Scientist: A phenylalanine in one of the target's loops meets both antibody chains. The target is the OCT domain of the GTPase Obg from Desulfitobacterium hafniense: TQASAPHRFELTREGDFFVVSGKEVEKHVQMTMFDREDGLYRFQNILKAMGIERALLDEGIKVGDKVRIAGIEFEWEE

The starting Fv, with each chain numbered sequentially, is: VH: EVQLVESGGGLVKPGGSLKLSCAASGFTFSSYDMSWVRQTPEKRLELVAHIFVDPSIKYYPDTVKGRFTISRDNAKNTLYLQMSSLKSEDTAMYYCTRFEPGDRAFDYWGQGTTLTVSS VL: DIVMTQSHKFMSTSVGDRVSITCKASQDVGDYLAWYQQRPGQSPKLLIYSASNRFTGVPDRFTGSGSGTDFTFTISSVQAEDLAVYYCQQGIMLPITFGGGTKLEIK

Predicted complex (target, then binder):
């Protein structure tokens, strides 16, 4: 699938995973996952701010589906 | 006293599978991130998998992505690494490690368990 | 991936000497730099975290310094039990990566 410009991430499917990629999202994820104060909250905010949460919902993601971003794997939750 | 004890290593042919275990004691296991770090025959150290306090969140570098699965059983204080599609490059000593996110360092290491992948 | 380079694979020293081991990062890692000791036949052991903080139980003769890309680990007066390989590690970015190690030999 091809997105129009400006385009900050790409969403694809690989096996059981929804895969999100792109230099900007990967940098944010790789640098913030160990933030002790609010690591998960910051991660969720990045997903929302970049439109990634919306894109996943539009692609039909359901609770329990698997997501991979920059080597981080997790299960989708509300 | 923090203790981490790995088991399950052995000799496996290329393409094979093996599951490693790590028994943890001396700390509140469920409160810590845990990792597997391997040491190659050339003595290089590499992170191969990381599991967060939330066990549904995991990290894998590209070298093992799709082939290795890290998991934890907090009721049994045990960390696991399921390995499949093994390659000769996976030959290494595998260490169970505790990760301190504030320091971003591996503060306790087990004795290691050896995996050899050979024809 | 951030490449951590320890330019000397081997260093020789004598008991009582001061020795310094260097580590360079391919990009800025701030203070997120750790040092490990691995004695022959043993697991790695954390010595220094956050570039300069000694981990619990680590003797005063072990110190770390530096920030950004250039880091130094120093043993102020080498002891016989310091025969080991020393590794640096960056913790700023996934994947967490290690230097290639510097083996300290005692004459």

How does it sit?

Colleague: Heavy His50, Phe52, Phe99 and Arg104 and light Leu94 and Ile96 surround that residue, target Phe34. Heavy Lys58 and Tyr60 make backbone hydrogen bonds to target Glu73 and Gly71. Nothing here is measured; every structure and binding effect is a prediction.

Scientist: What does heavy F52Y + heavy G102N + light L94D do?

Colleague: The calculation strongly disfavors it and cannot place the antibody reliably. Heavy Phe52 and light Leu94 originally rest against target Phe34 and Ile72. Putting a charged aspartate against those hydrophobic side chains may be costly, but the three mutations cannot be separated.

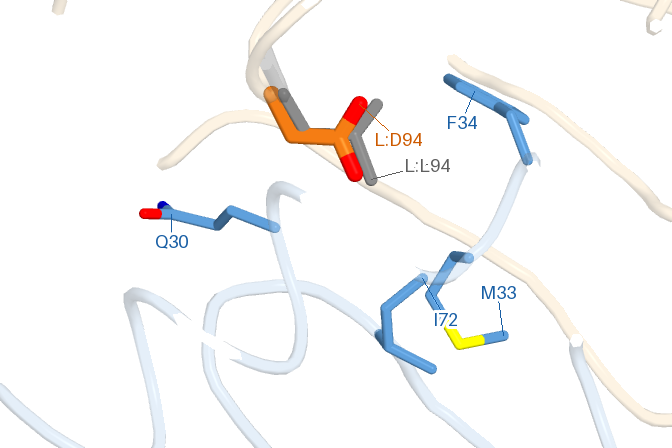
Light L94D is overlaid on the starting pose near target Gln30, Phe34 and Ile72, with the old side chain gray, the new orange and target residues blue. Each close-up shows one of several predicted models, with close polar atoms joined by dashes; the text follows the consensus of the predictions, so the two can differ.

Scientist: And heavy R104F alone?

Colleague: Computed binding drops sharply, and the pose becomes uncertain. Arginine lies against target Phe34, and another ring evidently cannot replace it. Its flexibility or charge may matter, with target Asp35 nearby.

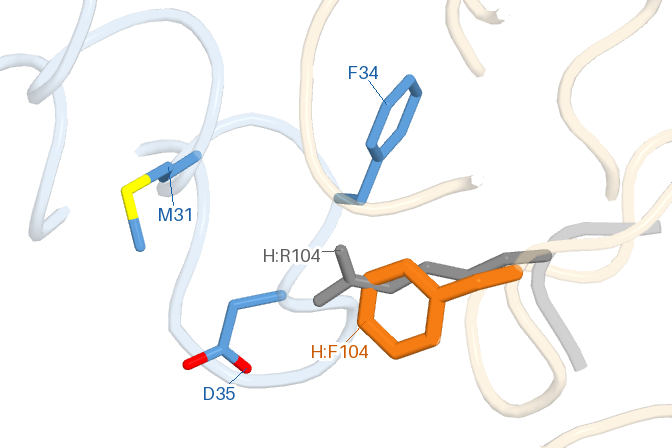
Heavy R104F is shown with target Met31, Phe34 and Asp35.

Scientist: What about heavy F99L + heavy P101L?

Colleague: The modelled interface deteriorates. Heavy Leu101 adds target Phe34 to the proline's contact with Arg36, but heavy Leu99 loses Phe34, as do heavy His50 and Phe52. The new contact apparently does not make up for the looser surroundings.

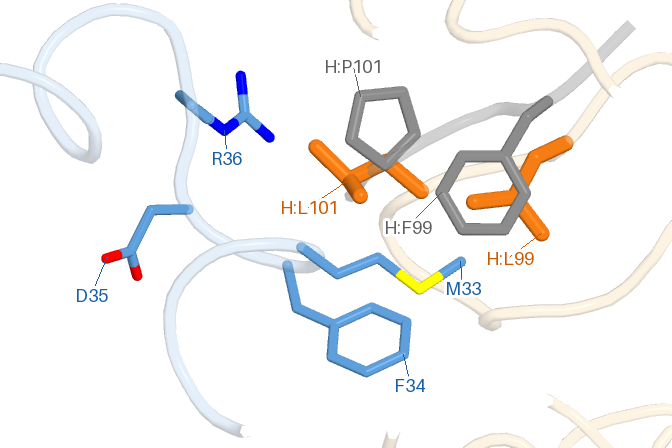
Heavy F99L + heavy P101L appears beside target Phe34 and Arg36.

Scientist: How does heavy K58S + light I92T fare?

Colleague: Computed binding is about level, so the starting design remains the reference. Heavy Ser58 keeps lysine's hydrogen bond to target Glu73, which needs only backbone atoms. Light Thr92, like isoleucine, just grazes target Gln30 and Met31.

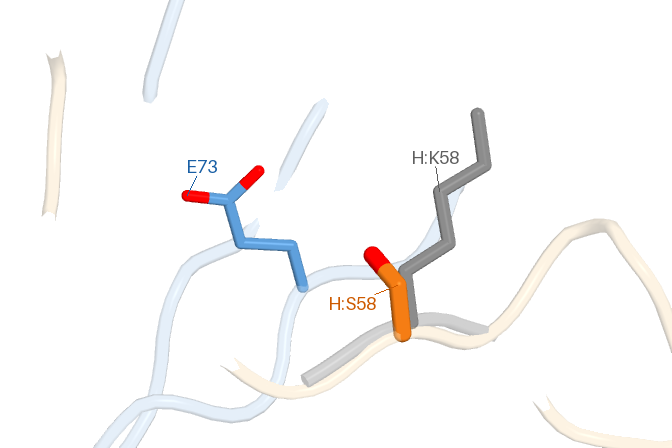
Heavy K58S is drawn with target Glu73.

Scientist: And light I92G?

Colleague: The calculation favors it, making it the new reference. The position still hardly meets the target, but heavy Arg104 gains a hydrogen bond to the backbone of target Met31. Removing the side chain may let neighboring loops settle differently.

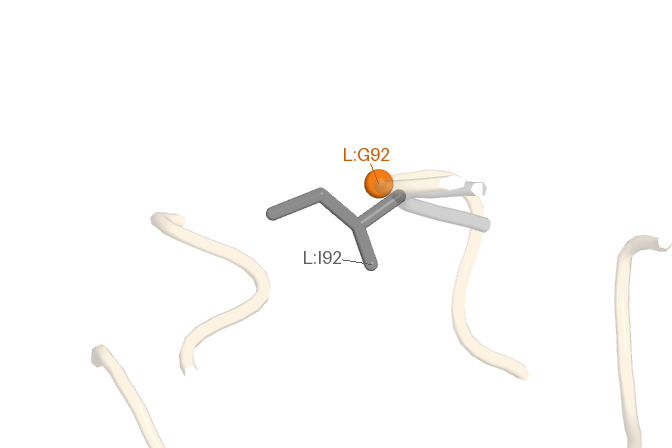
Light I92G is shown with no target residue near enough to draw.

Scientist: What happens with heavy S56Y + heavy Y59K?

Colleague: The modelled interface deteriorates badly, leaving no dependable pose. In the reference, heavy Ser56 skims target residues 73 to 75, while heavy Tyr59 covers target Gly71 and Ile72. Either added bulk at 56 or a charge replacing the ring at 59 could be responsible.

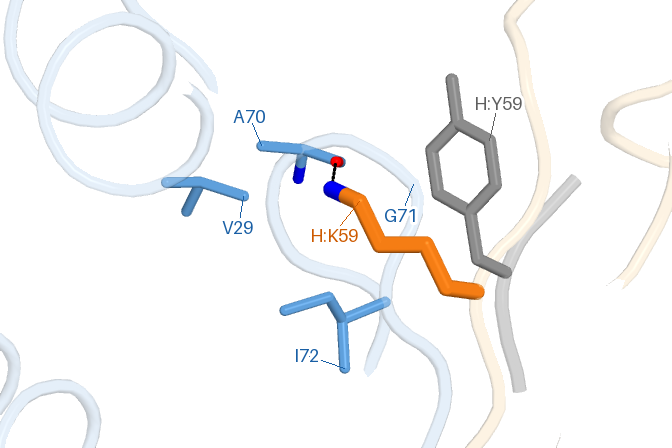
Heavy Y59K appears near target Gly71 and Ile72.

Scientist: And heavy D33Q + light L94Y?

Colleague: Computed binding goes down. Light Tyr94 touches target Met33 and Phe34 but gives up leucine's contact with Ile72 and its backbone bond to Gln30, perhaps because the ring is too large. Heavy residue 33 stays marginal, shifting from target Phe34 toward Asp35 and Arg36.

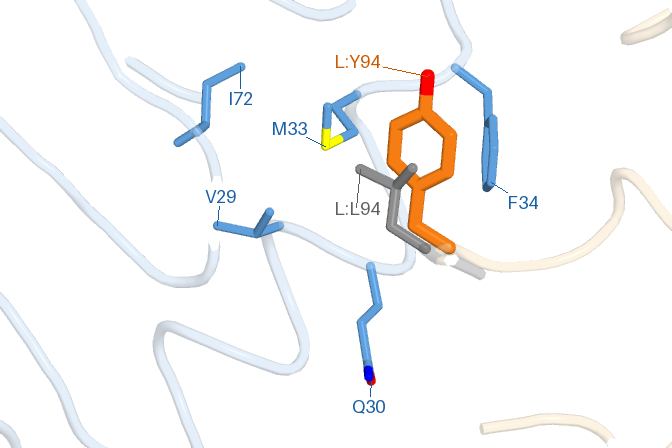
Light L94Y is shown among target Gln30, Met33, Phe34 and Ile72.

Scientist: What comes of heavy S56N + heavy D103E + light P95N?

Colleague: The modelled interface improves, and all three enter the reference. Heavy Asn56 reaches further than serine, touching target Phe74 and hydrogen bonding to Glu77 and the Glu75 backbone. Light Asn95 bonds through its backbone to target Gln30, which proline did not, and heavy Tyr59 also bonds to Gln30. Heavy residue 103 has no lasting contact either way. This round cannot apportion the credit.

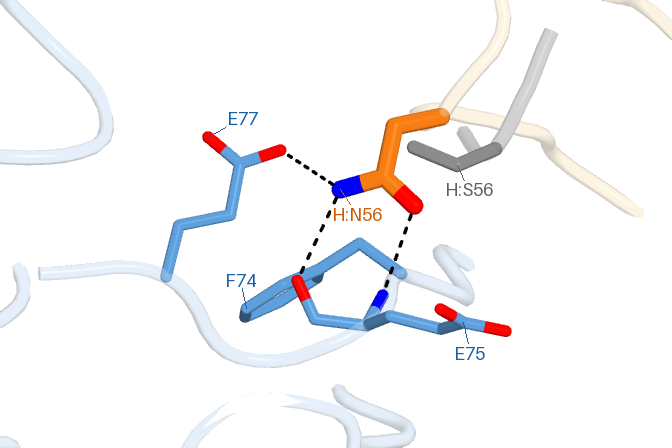
Heavy S56N is drawn beside target Phe74, Glu75 and Glu77.

Scientist: What about heavy N56S + light G91S + light M93I?

Colleague: It is heavily disfavored by the calculation. Heavy Ser56 loses asparagine's hydrogen bonds. The light chain contacts change little: residue 91 still brushes target Phe34, and residue 93 still rests on Gln30.

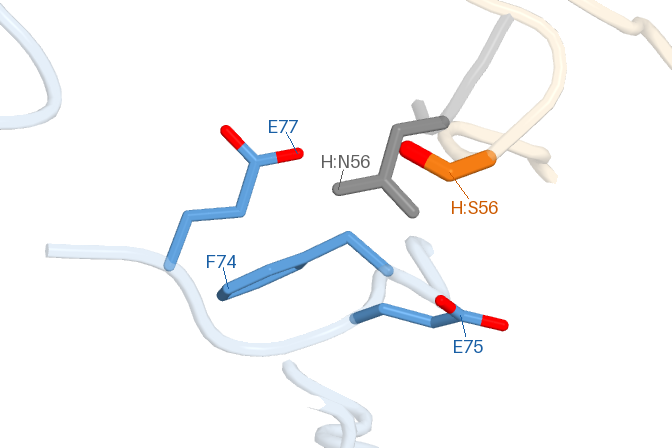
Heavy N56S appears with target Phe74, Glu75 and Glu77.

Scientist: And heavy N56S by itself?

Colleague: Computed binding again falls steeply, so this mutation alone is enough for a large loss. Serine seems too short to bridge target Glu75 and Glu77 as the amide does.

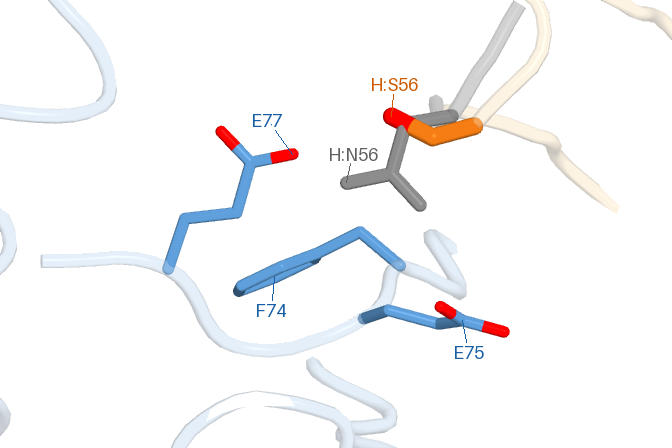
Heavy N56S alone is shown against target Phe74, Glu75 and Glu77.

Scientist: How about heavy I57Y + heavy F99L?

Colleague: The pair is favored by the calculation and joins the reference. Heavy Tyr57 keeps isoleucine's contacts with target Leu40 and Phe74 and trades Ile72 for Phe43. A ring plausibly suits this hydrophobic patch between helix and strand. Heavy Leu99 again loses target Phe34. Having appeared in both a gain and a loss, F99L has no clear effect of its own.

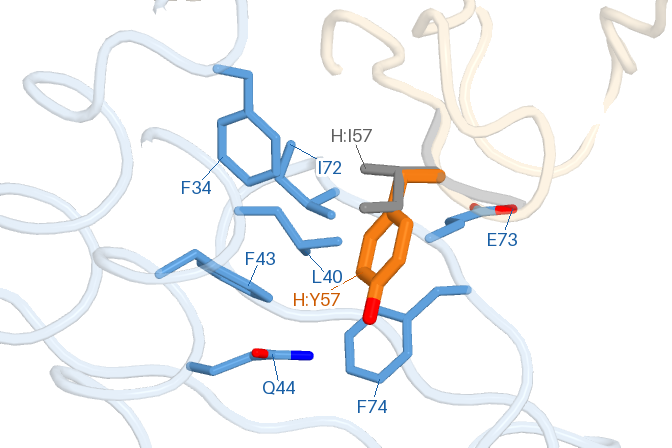
Heavy I57Y is drawn near target Leu40, Phe43, Ile72 and Phe74.

Scientist: What does heavy N56I + heavy Y59V + heavy E100N give?

Colleague: A large fall in computed binding. Heavy Ile56 touches target Glu77, but its side chain cannot hydrogen bond. Heavy Val59 keeps target Ile72 while losing Gly71 and the bond to Gln30, and heavy Tyr60 loses its backbone bond to Gly71. Heavy residue 100 makes no stable contact before or after, so I suspect the other two.

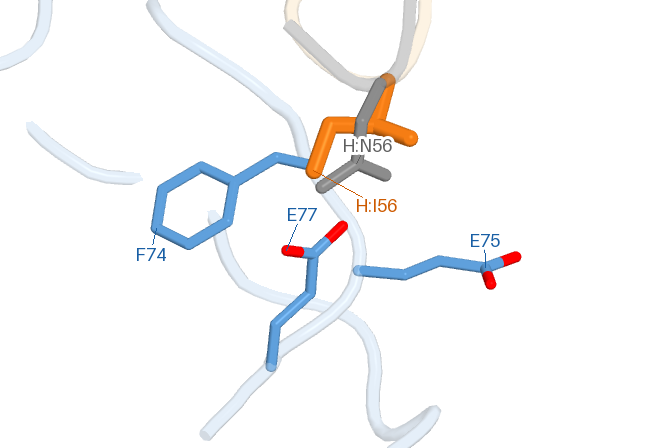
Heavy N56I appears next to target Phe74, Glu75 and Glu77.

Scientist: And heavy E100D + heavy R104Q?

Colleague: The modelled interface deteriorates severely, with no trustworthy placement. In the current reference, heavy Arg104 lies against target Met33 and forms a salt bridge with Asp35, which neutral glutamine cannot reproduce. That fits the R104F result, although E100D may contribute indirectly.

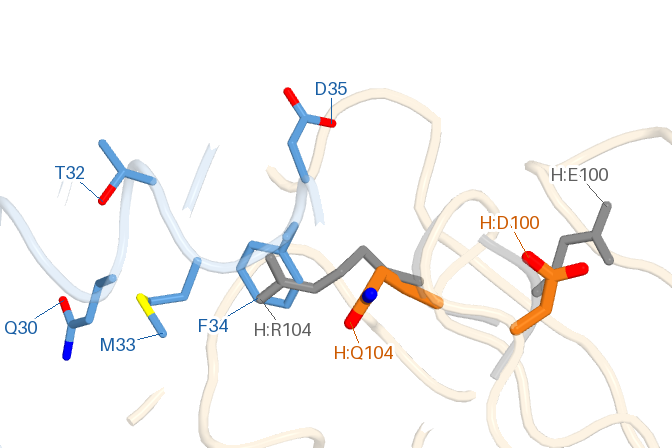
Heavy E100D + heavy R104Q is shown near target Met33, Phe34 and Asp35.

Scientist: What about heavy Y57W?

Colleague: Computed binding is essentially unchanged, and the reference keeps tyrosine. Tryptophan retains target Leu40, Phe43 and Phe74 and adds Gln44 and Ile72. The patch seems to accept a larger ring without rewarding it.

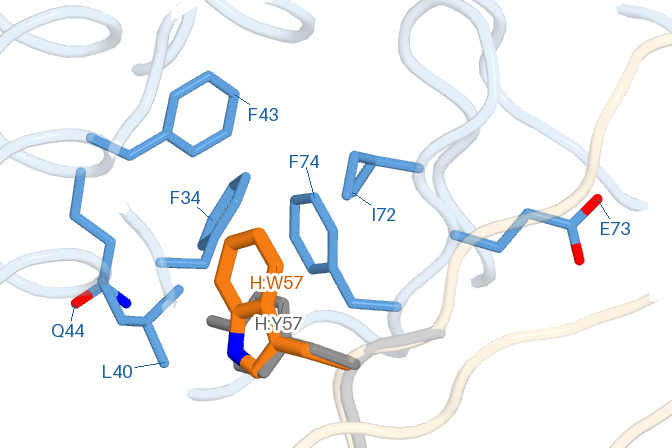
Heavy Y57W is drawn with target Leu40, Phe43, Gln44, Ile72 and Phe74.

Scientist: And heavy F52L + heavy L99F?

Colleague: The calculation disfavors it. Heavy Leu52 leaves target Phe34 and Ile72 and merely skims Met33. Heavy Phe99 regains target Phe34, and heavy Glu100 gains a salt bridge with target Arg36, but these apparently cannot offset losing the ring at 52.

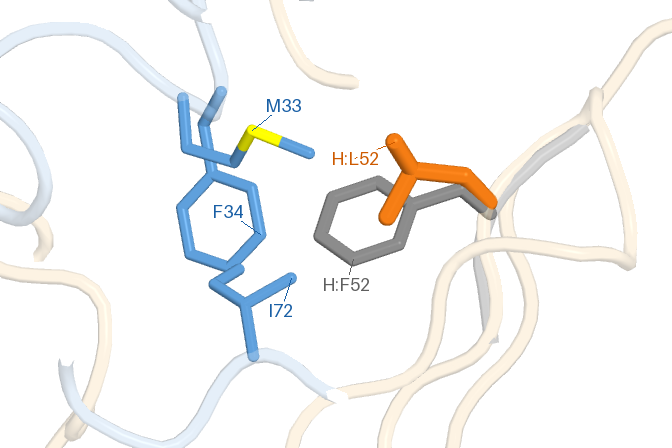
Heavy F52L appears beside target Met33, Phe34 and Ile72.

Scientist: Which design is best overall?

Colleague: The one carrying heavy S56N + I57Y + F99L + D103E and light I92G + P95N. Its computed binding is far above the start's, and its interface is predicted with confidence.

Its sequence is: VH: EVQLVESGGGLVKPGGSLKLSCAASGFTFSSYDMSWVRQTPEKRLELVAHIFVDPNYKYYPDTVKGRFTISRDNAKNTLYLQMSSLKSEDTAMYYCTRLEPGERAFDYWGQGTTLTVSS VL: DIVMTQSHKFMSTSVGDRVSITCKASQDVGDYLAWYQQRPGQSPKLLIYSASNRFTGVPDRFTGSGSGTDFTFTISSVQAEDLAVYYCQQGGMLNITFGGGTKLEIK

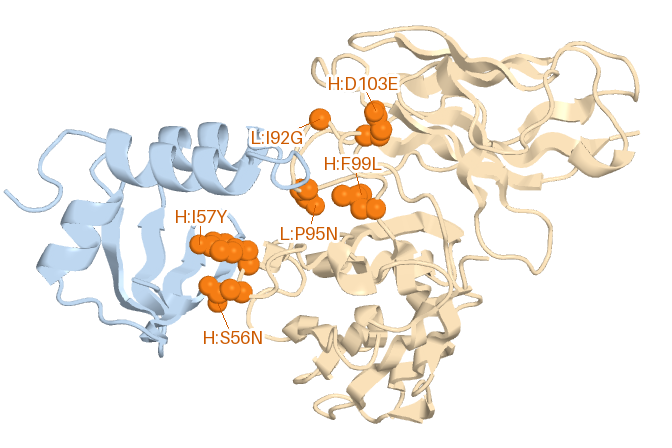
The whole final complex shows the target in pale blue, the antibody in pale orange and the mutated side chains as orange spheres.

Scientist: So what does this target want from a binder?

Colleague: The predictions favor asparagine at heavy 56, bridging target Glu75 and Glu77, and arginine at heavy 104, beside target Asp35. Single mutations support both, as they do glycine at light 92, which seems to act indirectly. Tyrosine and tryptophan serve about equally at heavy 57, over target Leu40, Phe43 and Phe74.

On the weaker evidence of combined mutations, they favor phenylalanine at heavy 52 against target Phe34 and Ile72, tyrosine at heavy 59 over Gly71 and Ile72, and leucine at light 94 against Gln30 and Ile72. The best model also holds backbone bonds from heavy 58 and 60 to target Glu73 and Gly71, and from light 94 and 95 to target Gln30.

The predictions argue against shortening heavy Asn56 or removing the charge of heavy Arg104 and, less firmly, against shrinking heavy 52 or 59 or putting a charge or a large ring at light 94.